User: How does a small protein grip a site where exposed aromatic rings and prolines lie among charged side chains? The target is RlpA from Hymenobacter, a probable endolytic peptidoglycan transglycosylase, and the binder is an 84-residue miniprotein.

Target: MGACVTGRSPAPYTESGIGTYYADKFEGRPTASGTTYRSRQLTAAHKTLPFGTVVRVTNPRNGRSVEVTITDRGPHVKGRIIDLSKEAARRIGIFGQGMAPVELRVVRAAPSR

Starting binder: RSYNIDDDDDLDDLVEAIIDDALDLMSNADSATMTYRGSDDGSPDFYYRVEADREDGIIHFEVYRYEADDPDNLRKLFHFSIPE

Modelled complex:
Amino acid sequence: MGACVTGRSPAPYTESGIGTYYADKFEGRPTASGTTYRSRQLTAAHKTLPFGTVVRVTNPRNGRSVEVTITDRGPHVKGRIIDLSKEAARRIGIFGQGMAPVELRVVRAAPSR
Amino acid sequence: RSYNIDDDDDLDDLVEAIIDDALDLMSNADSATMTYRGSDDGSPDFYYRVEADREDGIIHFEVYRYEADDPDNLRKLFHFSIPE
């Protein structure tokens, strides 16, 4: 085993804004990363985070969180920061609301490749 | 008119055009398909294909690109949505 790196990690990327979620009709359609959208997976779209990045998304109104993997691009609408899979939206209690305030934080960088 | 989504102003203009066209086309429909010309340095002719679908008071958009000489090969670019 080599020497352990003991330096501090940079502050995690964080962002606050409005989150939305995918429509049922998009089940089975391709994403920008080349994967297939499945509503029961924990995935999301983001404007710029590398595909494969894992973010924790928190609903500030109820404190619930979910971790999602960035697999798609968008939403390119001012004030919107993330589009969640339906399952992710359910887990943080925003399903049925159309859109809601959320906070996100990168918890794992995309794999290199 | 053509759009280069690598240019932030063109991306904003394209999204605005998509929204305006969808609101017109979908006044009496739950879905629409739209096509816009693309441009960028050095690329062959290409287009943006947009699929719009209404669900529960929200219009959702999927934006794809295809090359003029290979129109059946769609590459997904991004998703967005608006409230009605």

Expert: It has to cover the nonpolar patches without stranding charges away from water. All structures and binding effects here are computed, not measured. Each design alters the template, meaning the best binder so far.

User: Binder Glu55, in strand 2, touches target Ala23, hydrogen-bonds to the Asp24 backbone and pairs with Lys86. Binder Pro83, in strand 4, rests on target Met99. Does E55D/P83L sacrifice binding strength?

Expert: Yes, predicted strength falls, and no reliable complex emerges. Aspartate may be too short, or leucine may loosen a strand end that proline stiffens.

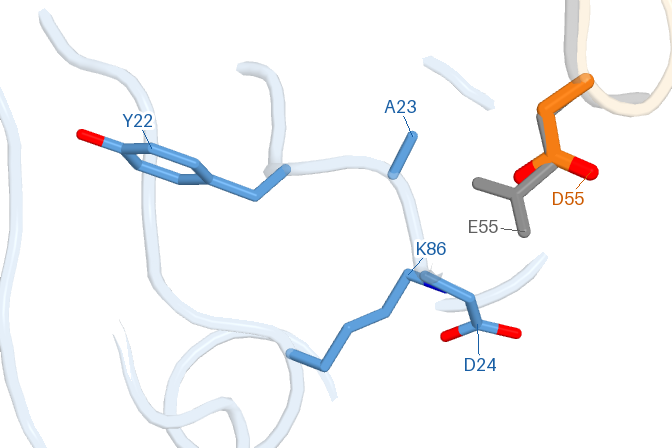
E55D overlaid on the template's pose near target Asp24 and Lys86, with the old side chain gray, the new orange and target residues blue. These views use one predicted model apiece and draw its polar contacts as dashes; the text goes by what most predictions agree on, which may be fewer bonds.

User: Binder Phe80, in strand 4, lies against target Pro75 and Val77. Should F80V be avoided?

Expert: Yes, predicted binding drops sharply, leaving the pose uncertain. Valine is probably too small to cover this patch.

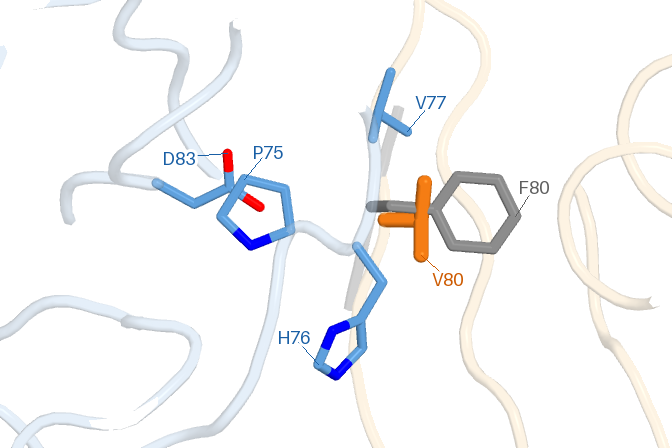
F80V near target Pro75 and Val77.

User: Binder Asp53, in strand 2, pairs with target Lys25 and Arg29, while binder Phe78, in strand 4, contacts target Arg73 and His76. Does D53L/F78Y weaken or strengthen binding?

Expert: Neither; predicted binding is steady, and the template stays. Leu53 meets target Lys25 and Phe26, Tyr78 keeps only Arg73, and binder Glu51 takes over the Arg29 salt bridge. Gains and losses may cancel.

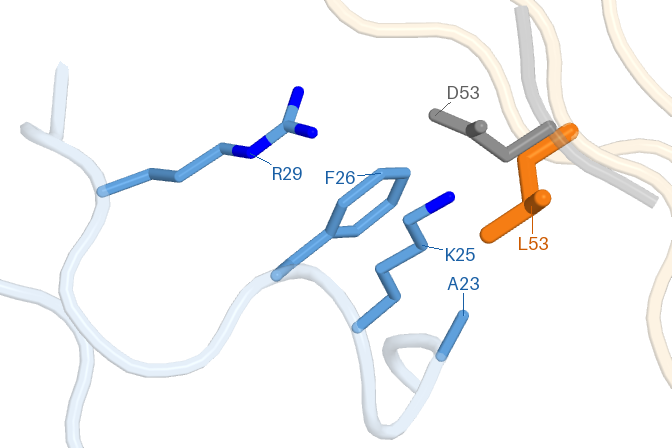
D53L near target Lys25, Phe26 and Arg29.

User: Binder Glu51, in strand 2, grazes target Arg29, and Glu55 has its bonds to target Asp24 and Lys86. Is E51M/E55S an improvement or a regression?

Expert: Neither; it is predicted to perform on par and is not kept. Met51 still grazes Arg29, and Ser55 has no lasting contact. Binder His79 adds backbone bonding to target His76 but leaves Phe26. Glu55's bonds seem dispensable here.

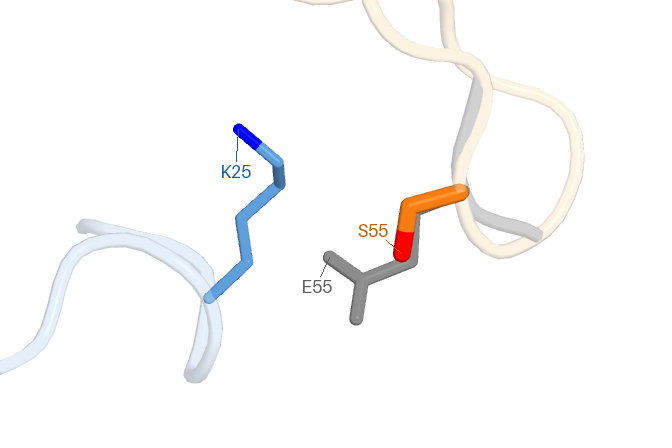
E55S near target Lys25, with the old binder overlaid on the new pose.

User: Binder Tyr64, in strand 3, brushes target Arg29 and Pro30. Binder Lys76, in strand 4, lies along target Pro30, Thr31 and Ala32 and pairs with Asp72. Does Y64W/K76L sacrifice strength?

Expert: Yes, the predicted loss is large, with no dependable pose. Tryptophan or branched leucine may crowd the area around Pro30.

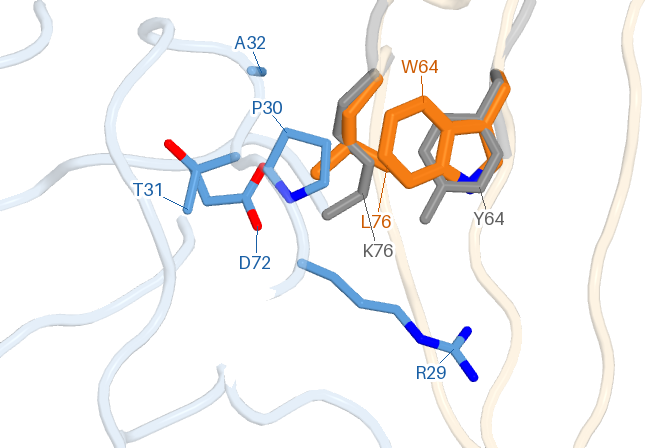
Y64W/K76L overlaid on the template's pose near target Pro30 and Asp72.

User: K76A also replaces that lysine, and I82V shortens a strand 4 residue that skims target Arg80. Should K76A/I82V be avoided?

Expert: No, it boosts predicted binding and becomes the template. Ala76 touches target Thr31, and Val82 skims Val77, Arg80 and Met99. Target Lys25 switches its salt bridge from binder Asp53 to Glu51. The Asp72 pairing appears unnecessary, and a small residue may sit more easily here, though either substitution could be responsible.

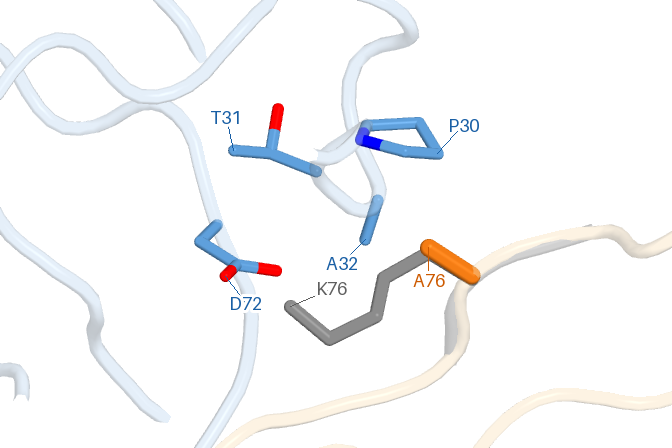
K76A near target Thr31 and Asp72.

User: Binder Asp56, in a loop, hydrogen-bonds to target Tyr21. Binder His79, in strand 4, contacts target Tyr22 and Phe26, bonds to Asp83 and pairs backbones with Arg73. Does D56F/H79Y weaken or strengthen binding?

Expert: It weakens it greatly in the prediction, and no clear pose remains. Tyrosine may not fit histidine's place beside Asp83, and phenylalanine cannot keep the Tyr21 bond.

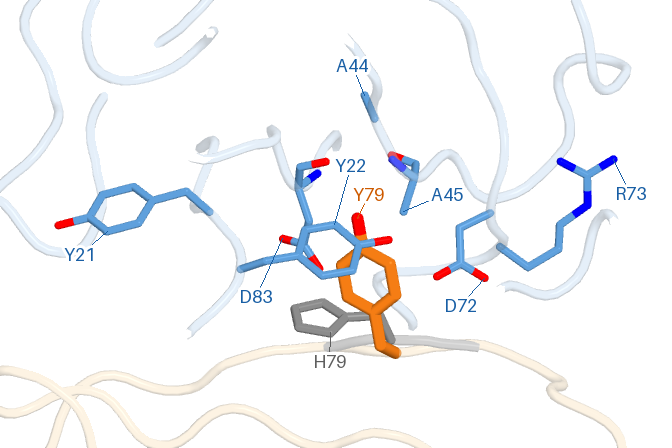
H79Y overlaid on the template's pose near target Tyr22 and Asp83.

User: Binder Asp12, in helix 1, has no stable target contact, and Asp53 now just leans on target Lys25. Is D12Y/D53V an improvement or a regression?

Expert: A large predicted improvement, and the new template. Val53 contacts target Lys25 and Phe26, while Tyr12 makes no persistent contact. Valine suits a strand and offers the ring a nonpolar neighbor. Leucine also reached Phe26 without a net gain, however, so shape or the change at position 12 may matter.

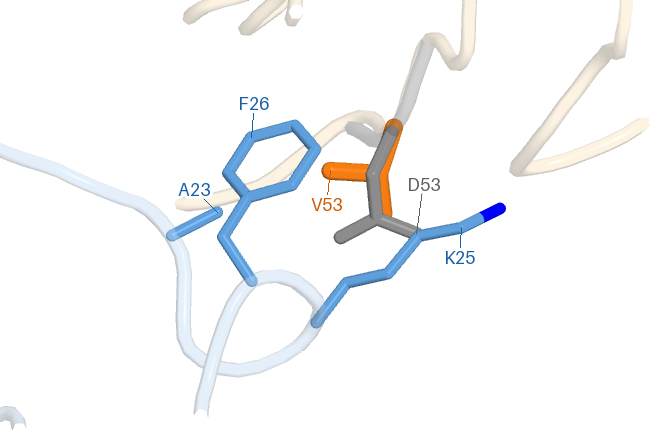
D53V near target Lys25 and Phe26.

User: Binder Glu51 lightly touches target Phe26 and Arg29, and binder Leu74, in a loop, brushes target Arg29 and Pro30. Does E51G/L74V sacrifice strength?

Expert: Yes, predicted strength collapses and the pose is unresolved. Such light contacts hardly explain it; glycine may destabilize strand 2.

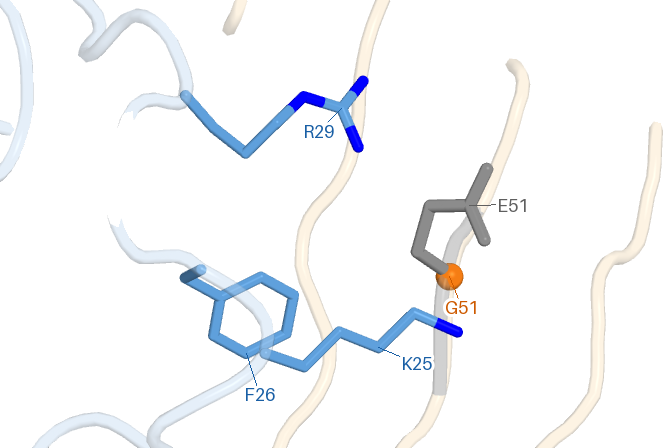
E51G overlaid on the template's pose near target Phe26 and Arg29.

User: Binder Val15, in helix 1, grazes target His76 and Val77, and the backbone of binder Ser81, in strand 4, bonds to target Arg80. Should V15Y/S81Q be avoided?

Expert: Yes, predicted binding drops steeply, with no trustworthy pose. Both replacements are larger and might push the binder off the surface.

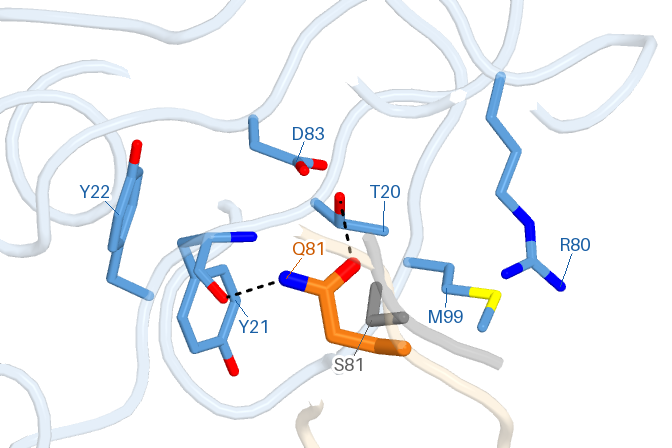
S81Q near target Arg80 and Asp83.

User: Val15 sits by that same target loop, and Val53 covers target Lys25 and Phe26. Does V15P/V53A weaken or strengthen binding?

Expert: It weakens predicted binding severely. Pro15 only grazes His76. Ala53 and binder His60 both lose Phe26, and binder Ser81 loses its Arg80 bond, although Tyr12 reaches target Val77. Proline probably distorts the helix, while alanine leaves the ring less covered.

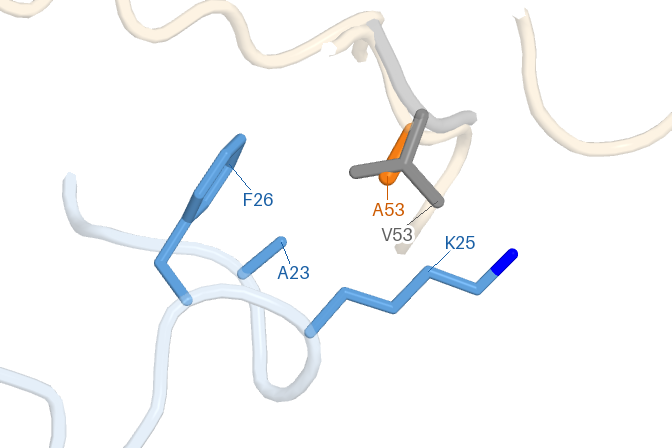
V53A near target Lys25 and Phe26.

User: Binder Glu62, in strand 3, lies on target Phe26, close to Asp72. Is E62L an improvement or a regression?

Expert: A predicted improvement, so it joins the template. Leu62 contacts target Phe26 and Arg29, and binder Glu51 gains a salt bridge to Arg29. Leucine likely relieves repulsion from Asp72 and suits the ring better.

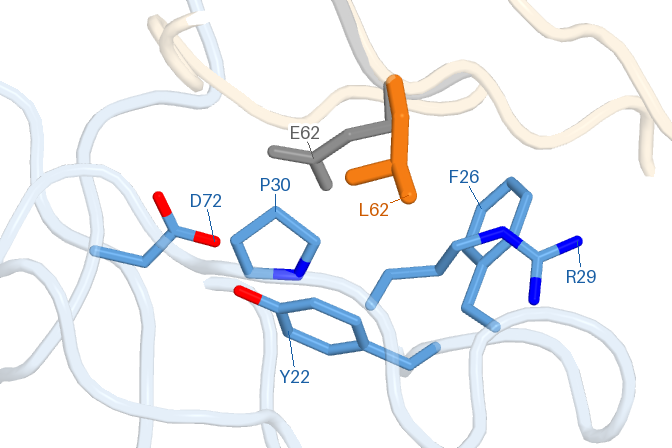
E62L near target Phe26, Arg29 and Asp72.

User: Besides that bridge, Glu51 touches target Phe26. Binder His60, in strand 3, bonds to the target Tyr21 backbone and contacts Ala23 and Phe26. Does E51K/H60Y sacrifice strength?

Expert: Yes, a great deal in the prediction, and the pose becomes unreliable. Lysine may repel Arg29, and tyrosine may overfill histidine's space.

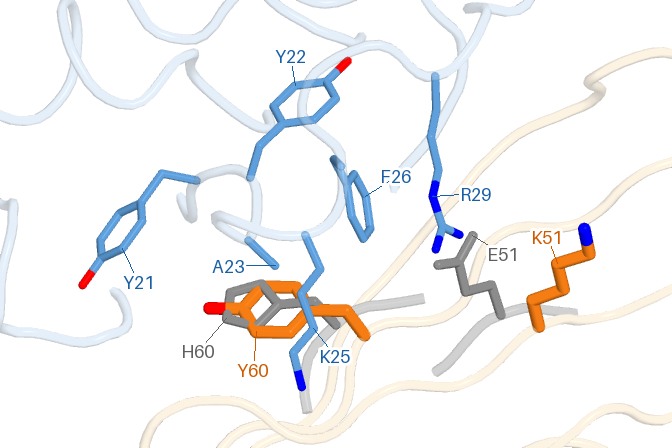
E51K/H60Y near target Tyr21, Phe26 and Arg29.

User: H60V alone puts a smaller residue against target Tyr21, Ala23 and Phe26. Should it be avoided?

Expert: Yes, predicted binding plunges, without a credible pose. Valine cannot make the side-chain hydrogen bond, and histidine's particular shape probably matters too.

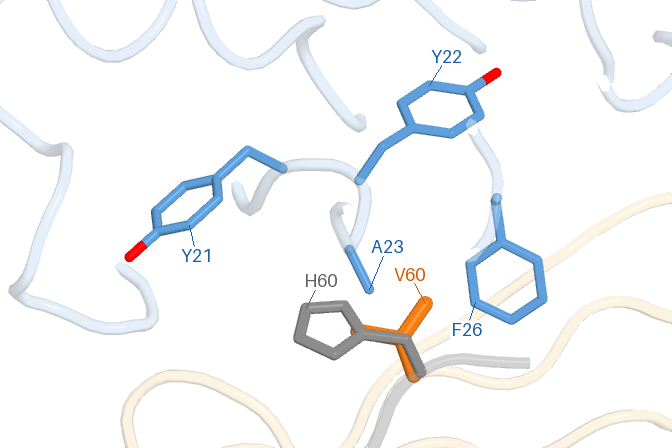
H60V near target Tyr21, Ala23 and Phe26.

User: Binder Ala76 rests on target Pro30 and Thr31, and Phe78 on target Arg73 and His76. Does A76W/F78H weaken or strengthen binding?

Expert: It weakens it heavily in the model, and no pose is convincing. Tryptophan may be too bulky, though the more polar histidine could also cost packing.

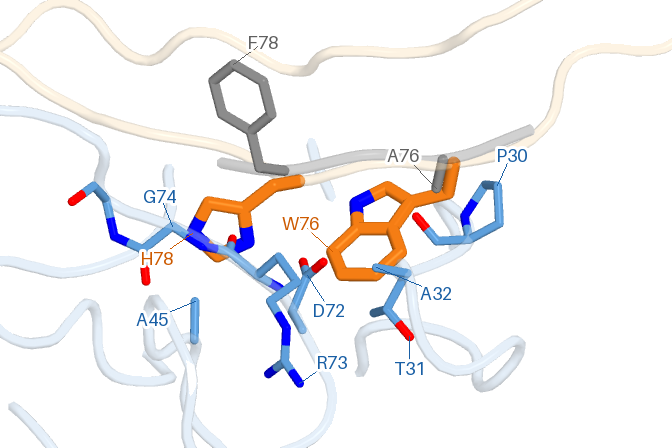
A76W/F78H overlaid on the template's pose near target Thr31 and Arg73.

User: Binder Ile58, in strand 3, contacts target Gly98 and Met99. Is I58E an improvement or a regression?

Expert: Neither; it is predicted to match the template, which stays. Glu58 keeps both contacts and pairs with target Arg80, while binder Pro83 loses Met99. The cost of taking charges out of water may offset the new bridge.

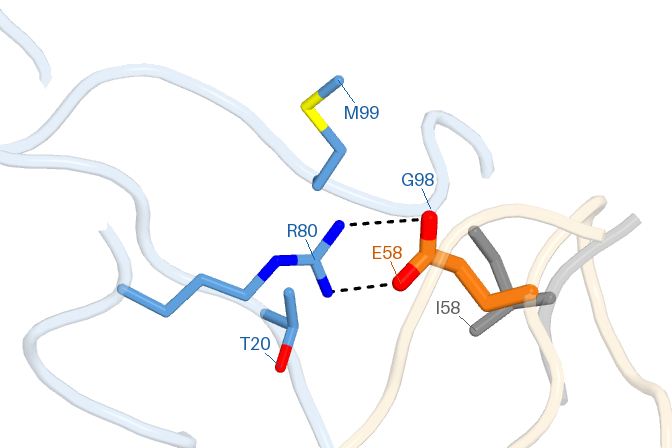
I58E near target Arg80, Gly98 and Met99.

User: Binder Val53 lies on target Lys25 and Phe26, and Glu55 still bonds to target Asp24 and Lys86. Does V53P/E55K sacrifice strength?

Expert: Yes, the computed loss is severe, with no settled pose. Proline likely disrupts the strand's hydrogen bonding, and lysine would face the like-charged Lys86.

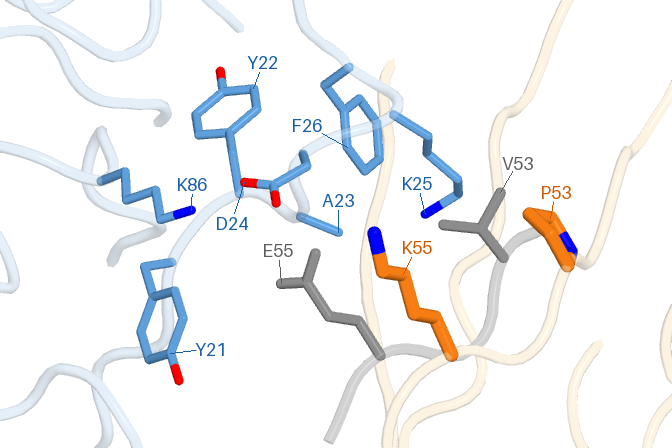
V53P/E55K near target Phe26 and Lys86.

User: Binder Tyr12 now rests on target His76, and Ile58 on target Gly98 and Met99. Should Y12M/I58M be avoided?

Expert: Not necessarily; it is predicted to be neutral, and the template is unchanged. Both methionines keep those contacts, suggesting that neither position demands one exact shape.

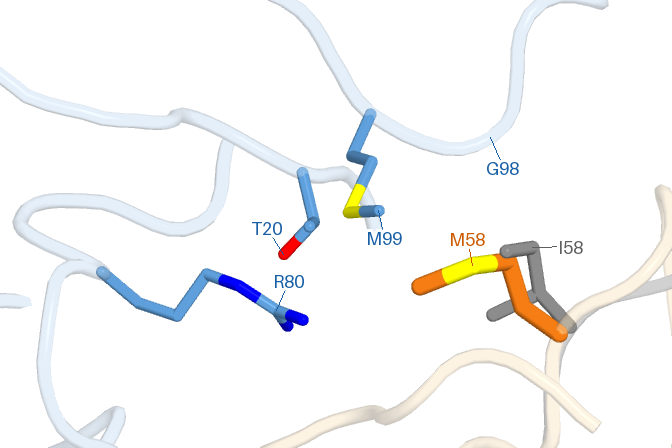
I58M near target Gly98 and Met99.

User: With Tyr12 on target His76 and Ala76 on target Pro30 and Thr31, does Y12S/A76Y weaken or strengthen binding?

Expert: It weakens predicted binding drastically, leaving the pose in doubt. Tyrosine may crowd position 76, as tryptophan might have, but serine could also give up useful packing.

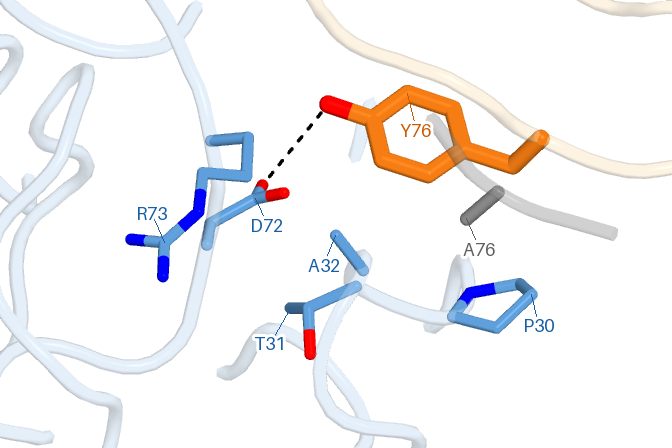
A76Y near target Pro30, Thr31 and Asp72.

User: Which design is best overall, and what does this target want?

Expert: The template carrying D12Y/D53V/E62L/K76A/I82V, which has a confident modelled interface and is predicted to bind far better than the start.

Final binder: RSYNIDDDDDLYDLVEAIIDDALDLMSNADSATMTYRGSDDGSPDFYYRVEAVREDGIIHFLVYRYEADDPDNLRALFHFSVPE

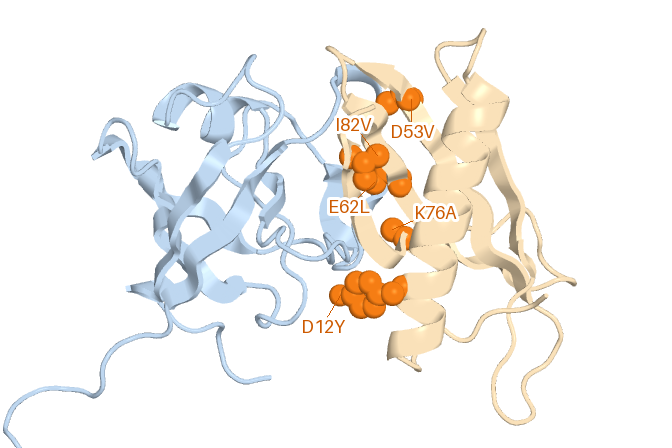
The final complex, with the target pale blue, the binder pale orange and substituted side chains as orange spheres.

The predictions favor medium-sized nonpolar side chains around target Phe26, namely binder Val53 and Leu62, alongside His60 bonded to the Tyr21 backbone. On binder strand 4, they favor Phe80 over target Pro75 and Val77, and retain Phe78 against Arg73 and His79 bonded to Asp83. Single substitutions support Leu62, His60 and Phe80; the others rest on paired changes.

Binder position 76 seems best kept small. Position 58 accepts varied side chains, position 12 takes tyrosine or methionine, and several salt bridges appear expendable. The predictions argue against an acid at binder position 62 and, less certainly, against lysines facing target Arg29 or Lys86, bulky rings beside target Pro30, and proline or glycine within the binder's helix and strand 2.